Engineer: How can a binder grip a patch rich in glycine, alanine and proline, with few large side chains to hold? This one belongs to an ABM domain-containing protein from Actinomycetota.

Target: MPIVVVFDFPGEDIAKYHKVFELGGPAVNAQPSRFDHVCYQTDNGFTVIDVWEDEASFRAFGSVIGPALAGAGLGPKPTVHPLVATMGRDGKQVIY

Starting minibinder: QRARSDEEVEEIMERFEEVALEAIEERLRESDDDDGGGGDAERLLRLYRNFARIVRWLYYYFDVDFSVSELVVLFPSYLRLQ

A model of the two together, with the target as the first chain:
């Protein structure tokens, strides 16, 4: 069952977000089970919203992203939610 | 299912702590004990505690499987970025 994962990084500099991708390299990007990734600026930090194929694929990603997160000094506390629906630029809603 | 139980995580973190504190102590000796390193010691201990908190969160919220050896490599990398 697809999931939405929310990572809040209150008080953290967005430079650390970019550092994670530097440290993790191509493996962080090459995740076929990650359907979508959005990062946005908040008042004092930033938030990442991921959409994953299932919770198992998300948890397995921890071995890929964990070293990069630790190296960048980011300790996210993700919240996991069931995916209900998506709709992109084509206007076609997909319900899960 | 997590790769490690909470007890296994704490055992790894206790072993890592011994290595990390020894490394911090060694760095402080390089700064000369007579000049004092109170501010540096306090800063390094704070950075260690924050790194340990991050690692525990990664164990808990991700299915990570860090060994003590991996943590020993990651900690200096973390320090350089602070």
């Amino acid at each position: 069952m697809p999931i939405v994962v929310v990572f809040d990084f209150p008080g953290e500099d967005i430079a650390k977000y970019h550092k994670v991708f530097e440290l993790g390299g191509p493996a962080v990007n090459a995740q076929p089970s990650r359907f979508d990734h959005v990062c946005y600026q908040t008042d004092n930090g930033f938030t990442v919203i991921d959409v994953w194929e299932d919770e198992a694929s998300f948890r397995a990603f921890g071995s890929v992203i964990g070293p990069a997160l630790a190296g960048a000094g980011l300790g996210p506390k993700p919240t996991v939610h069931p995916l209900v629906a998506t709709m992109g630029r084509d206007g076609k809603q997909v319900i899960y | 299912q997590r790769a490690r139980s909470d007890e296994e995580v704490e055992e790894i973190m206790e072993r890592f702590e011994e290595v990390a504190l020894e490394a911090i102590e060694e760095r402080l000796r390089e700064s000369d004990d007579d000049d004092g390193g109170g501010g540096d010691a306090e800063r390094l201990l704070r950075l260690y505690r924050n790194f340990a908190r991050i690692v525990r969160w990664l164990y808990y919220y991700f299915d990570v499987d860090f060994s003590v050896s991996e943590l020993v490599v990651l900690f200096p990398s973390y320090l350089r970025l602070q």

Analyst: Such a patch offers shallow nonpolar surfaces and backbone groups. All structures and binding effects here are computed predictions, not experimental findings.

Engineer: Each candidate alters the parent, the best binder so far. What does Y78F in helix 3 do?

Analyst: The starting binder has no reliable placement, so its Tyr78 has no assignable contacts. Removing the hydroxyl is predicted to be tolerated, but the placement stays uncertain and the parent stands.

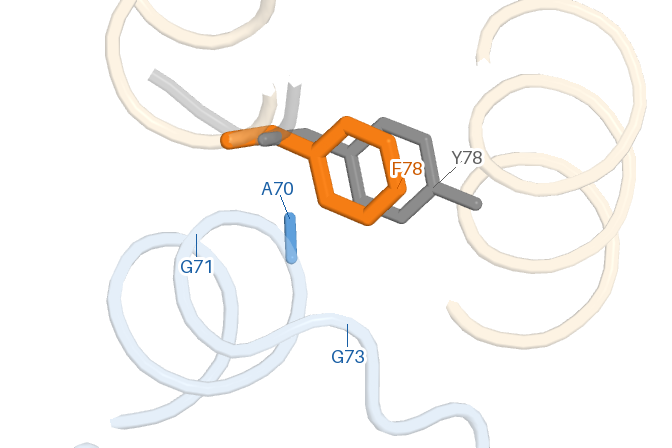
Y78F near target Ala70, Gly71 and Gly73, with the old side chain gray, the new one orange and target residues blue. These views use one predicted model apiece and draw its polar contacts as dashes; the text follows the consensus of the predictions, so the two can differ.

Engineer: And I54K in helix 2?

Analyst: The isoleucine's partners are likewise unknown. Lysine is predicted to weaken binding and is dropped. Neither version docks convincingly, so contacts cannot explain why.

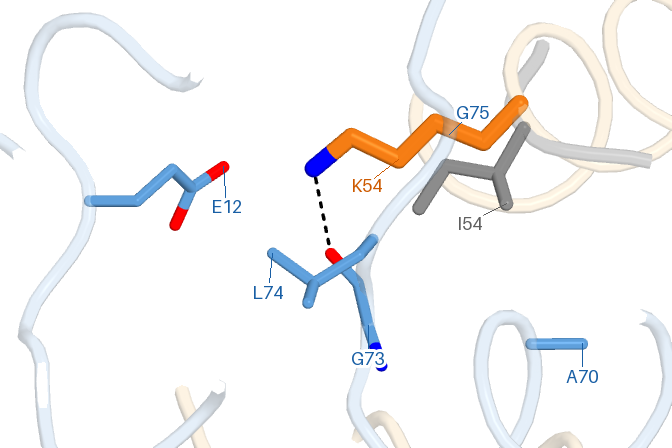
I54K with target Glu12, Ala70, Gly73, Leu74 and Gly75.

Engineer: What about V64Q, in a loop?

Analyst: The valine has no defined partners either. Predicted affinity decreases, again without a trustworthy pose to interpret, and valine stays.

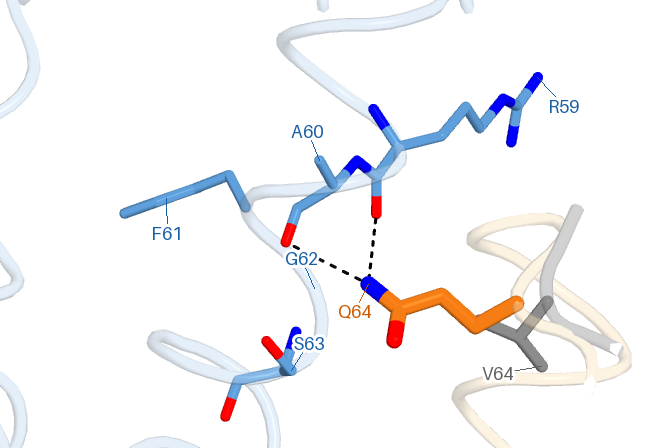
V64Q near target Arg59 through Ser63, with the old binder overlaid on the new pose.

Engineer: What happens with W57Q in helix 2?

Analyst: The tryptophan's contacts are unresolved. This substitution is predicted to strengthen binding greatly, giving a new parent. The binder now has a defined pose, its Gln57 lying against target Gly75 and hydrogen-bonding to the backbone of Gly75 and Pro76. A slim, flexible amide probably suits that exposed backbone better than a bulky indole.

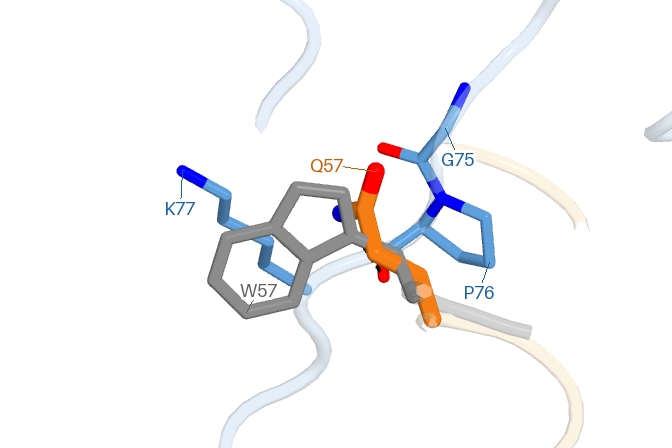
W57Q with target Gly75, Pro76 and Lys77.

Engineer: How does L74A in helix 3 fare?

Analyst: Binder Leu74 rests on target Pro67. Alanine is predicted to destabilize the complex and is rejected. It makes no lasting contact, presumably being too short, and binder Asp63 loses its salt bridge to target Arg59.

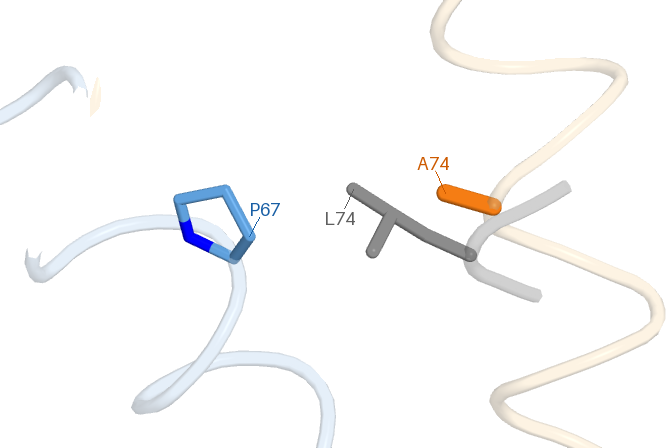
L74A with target Pro67.

Engineer: Suppose Q1R, I54Y and S77E come together?

Analyst: Binder Gln1 has no stable partner, Ile54 covers target Ala70, Gly73, Leu74 and Gly75, and binder Ser77 grazes target Gly71. The combination is predicted to be severely damaging and is discarded. The arginine stays free, the glutamate meets target Leu23, and the tyrosine misses target Ala70. Despite gains elsewhere, binder Gln57 loses its backbone hydrogen bonds. The larger ring may displace it, but no substitution is isolated.

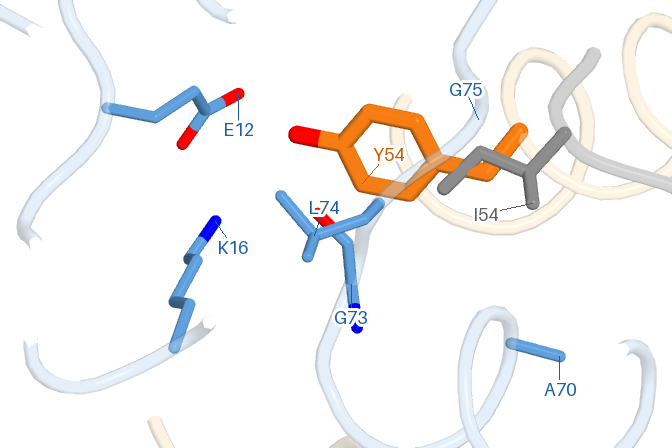
I54Y with target residues including Ala70, Gly73, Leu74 and Gly75.

Engineer: What of the loop substitution F66I?

Analyst: Binder Phe66 lies over target Gly66 and Pro67. Predicted affinity hardly moves, and the parent is retained. Isoleucine gives up those contacts, and binder Gln57 loses its bond to target Gly75, suggesting these interactions are dispensable.

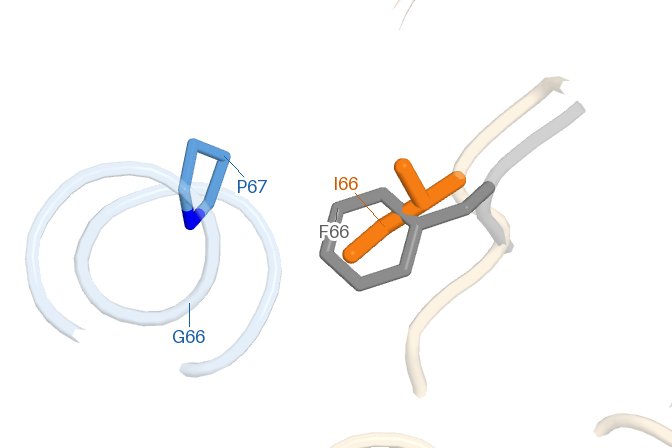
F66I with target Gly66 and Pro67.

Engineer: And E17K with L58I and Y78F?

Analyst: Binder Glu17, in helix 1, has no steady partner. The leucine, in helix 2, touches target Gly66, Leu69 and Pro76, and the tyrosine touches target Gly73. The set is predicted to be advantageous, and all three carry forward. Lysine remains unengaged, isoleucine adds target Ala70, and phenylalanine keeps Gly73. Binder Leu81 gains target Ala72, while binder Gln57 loses its bond to target Gly75. A closer nonpolar fit may help, though credit cannot be divided.

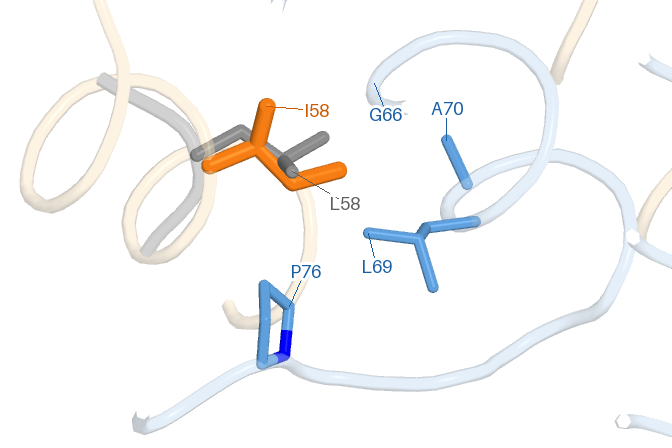
L58I with target Gly66, Leu69, Ala70 and Pro76.

Engineer: What does L81N do in helix 3?

Analyst: Binder Leu81 sits against target Lys19 and Ala72. Predicted affinity increases, making this candidate the parent. Asparagine keeps the Lys19 contact and hydrogen-bonds to the backbone of target Gly71. Carbonyls near a helix's end often lack partners, which may explain the benefit of an amide here.

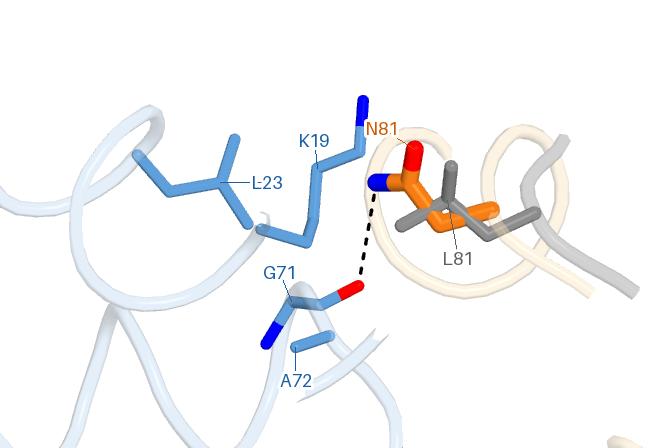
L81N with target Lys19, Leu23, Gly71 and Ala72.

Engineer: How about Y61N, D65P and L74A together?

Analyst: Binder Tyr61, in helix 2, spans target Pro76, Lys77 and Pro78, and its backbone bonds to target Arg59. The loop aspartate is unengaged, and the leucine touches target Pro67. The trio is predicted to weaken binding and is set aside. Asparagine bonds to the target's Pro76 backbone and retains Arg59, but packs only against Pro78. Proline finds no partner, alanine only brushes the target, and binder Gln57 loses target Pro76. Reduced packing is a plausible cause, and L74A alone might account for it.

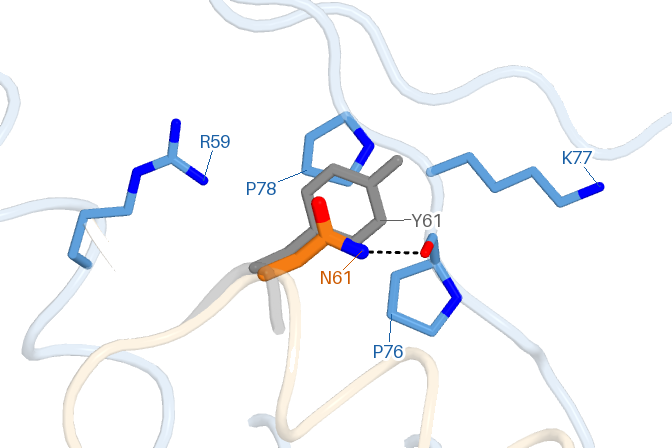
Y61N with target Arg59, Pro76, Lys77 and Pro78.

Engineer: What follows from Q57N, L74F and N81F?

Analyst: Binder Gln57 lines target Gly75 through Lys77, bonding to the Pro76 backbone. The leucine meets target Pro67, and binder Asn81 engages target Lys19 and Gly71. Predicted affinity decreases sharply, so none is kept. The phenylalanines retain Pro67 and Lys19, but the Gly71 bond disappears, and the shorter binder Asn57 bonds to target Gly75 instead of Pro76. The salt bridge to target Arg59 also breaks. These polar losses probably matter, though their shares are unknown.

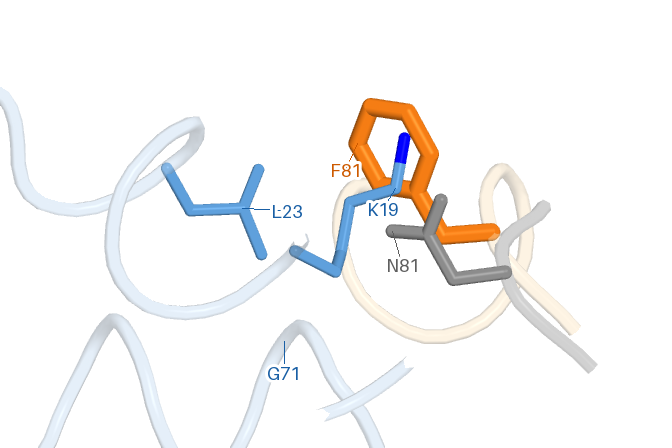
N81F with target Lys19, Leu23 and Gly71.

Engineer: And Y59M in helix 2?

Analyst: Binder Tyr59 makes no persistent target contact. Methionine is predicted to be tolerated, without displacing the parent. It is equally unengaged, which may be why. Nearby contacts shift, and binder Gln57 loses its bond to target Pro76, so that bond seems not to be essential.

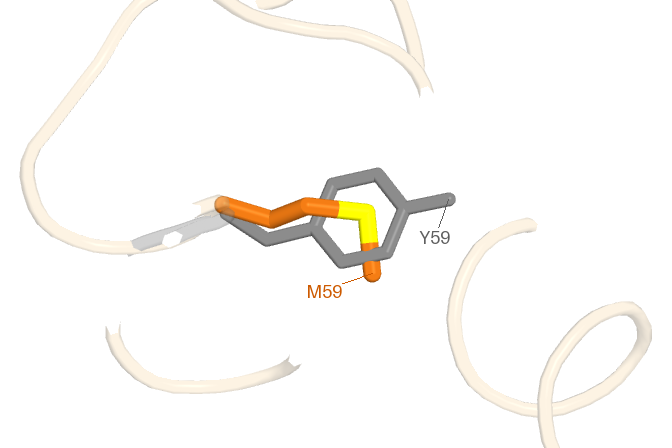
Y59M, with no target residue near enough to draw.

Engineer: What does L74A alone do in this parent?

Analyst: Binder Leu74 still leans on target Pro67. The substitution is predicted to be damaging, so leucine stays. Alanine merely skims target Pro67, Ala70 and Gly71. The salt bridge survives this time, pointing to lost proline packing as the likelier shared cause.

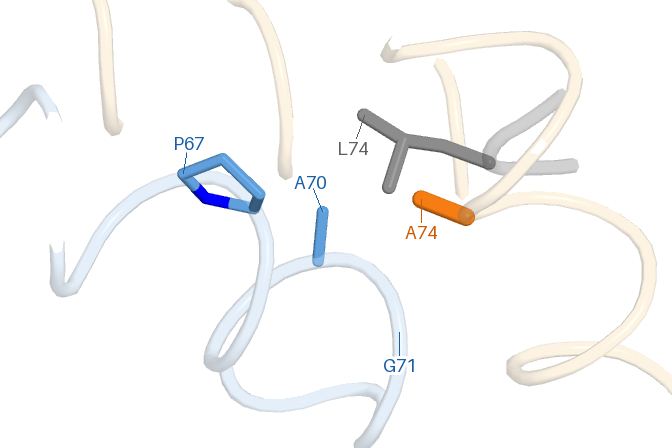
L74A with target Pro67, Ala70 and Gly71.

Engineer: What about D34S?

Analyst: Binder Asp34 occupies a loop with no regular target contact. Predicted binding is essentially unchanged, and the parent remains. Serine finds no partner either, consistent with a position outside the interface.

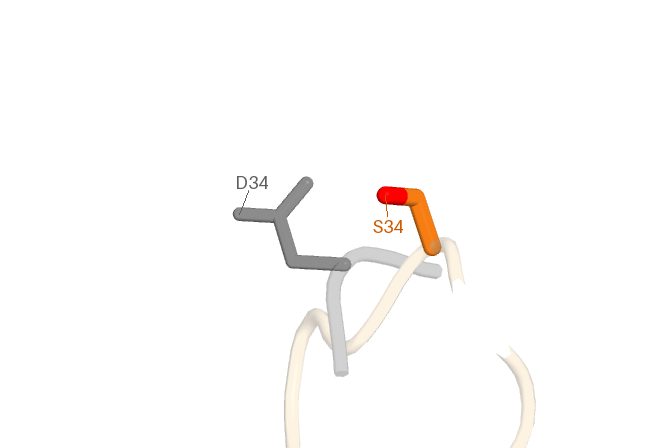
D34S, with no target residue within drawing range.

Engineer: How do Q57Y, Y61F and S77V fare together?

Analyst: The glutamine lines target Gly75 through Lys77, the tyrosine covers target Pro76 through Pro78, and the serine grazes target Leu23 and Gly71. The combination is predicted to be neutral and is not adopted. Both new rings preserve the packing, and valine settles against Leu23 and Gly71, but the hydrogen bonds to Pro76 and Gly71 vanish. Added nonpolar contact may compensate, so binder position 57 apparently can accept a ring in this setting.

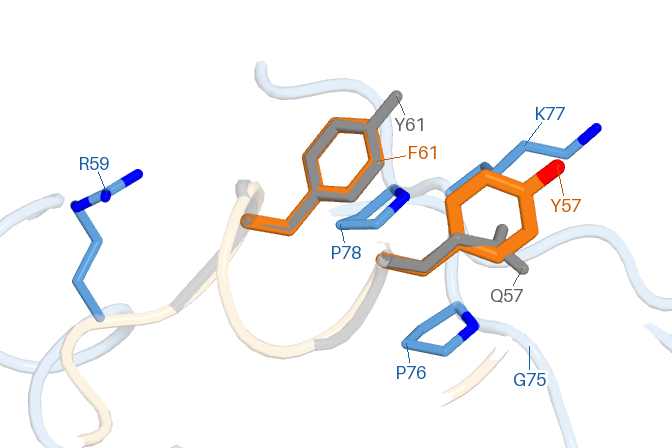
Y61F and Q57Y with target Arg59 and Gly75 through Pro78.

Engineer: And I54V, Q57R and F62I?

Analyst: Binder Ile54 and Gln57 cover target Ala70 and the loop from Gly73 to Lys77. Binder Phe62, just past helix 2, nestles among target Phe7, Phe58, Arg59, Gly62, Ile65 and Pro76. This candidate is predicted to destabilize the complex greatly and is rejected. No dependable pose remains to show why. Smaller side chains might leave gaps, or arginine might repel target Lys77.

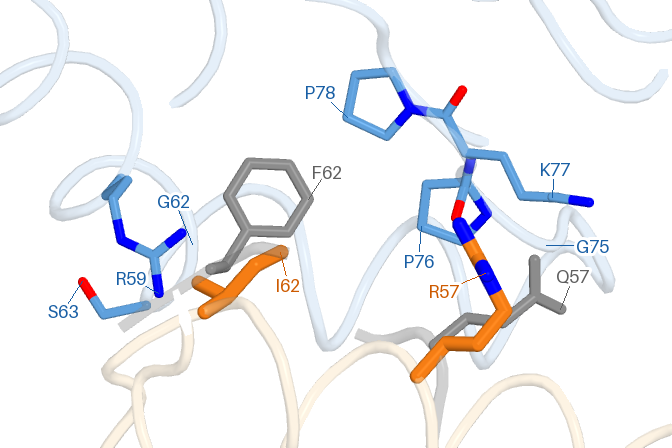
F62I and Q57R overlaid on the parent's pose, near target Arg59, Gly62, Ser63 and Gly75 through Pro78.

Engineer: What does F66I do in the current parent?

Analyst: Binder Phe66 still contacts target Gly66 and Pro67. The substitution is predicted to be tolerated, and the parent stands. Isoleucine again loses both contacts, suggesting that this ring contributes little.

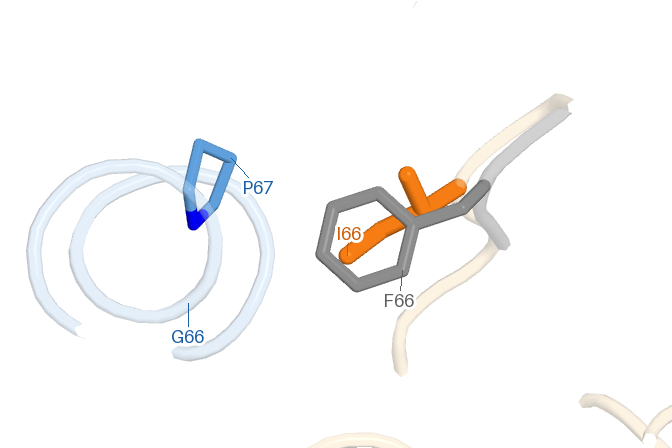
F66I beside target Gly66 and Pro67.

Engineer: Which design is best overall?

Analyst: The one carrying E17K, W57Q, L58I, Y78F and L81N. Its interface is confidently modelled, and it is predicted to bind far better than the start.

Final sequence: QRARSDEEVEEIMERFKEVALEAIEERLRESDDDDGGGGDAERLLRLYRNFARIVRQIYYYFDVDFSVSELVVLFPSFLRNQ

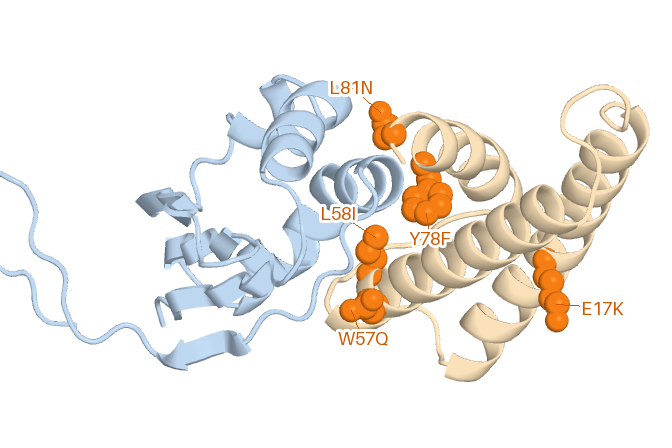
The final complex, with the target pale blue, the binder pale orange and substituted side chains as orange spheres.

Engineer: So what does this target want from a binder?

Analyst: The predictions favor nonpolar packing combined with amides that reach exposed backbone. The best-supported gains are binder Gln57, at target Pro76, and binder Asn81, at target Gly71, although extra packing may replace their hydrogen bonds. Binder position 74 favors leucine's reach toward target Pro67.

The modelled interface also rests on the binder's branched Ile54 and Ile58, its aromatic Tyr61 and Phe62, and its acidic Asp63, paired with target Arg59. Their individual contributions are less certain. Binder positions 34, 59 and 66 look more forgiving.

In the binder, the predictions disfavor tryptophan at 57, alanine at 74 and lysine at 54. Tyrosine at 54, asparagine or arginine at 57, loss of the ring at 61 or 62, and phenylalanine at 81 are also suspect, but only on evidence from combined substitutions.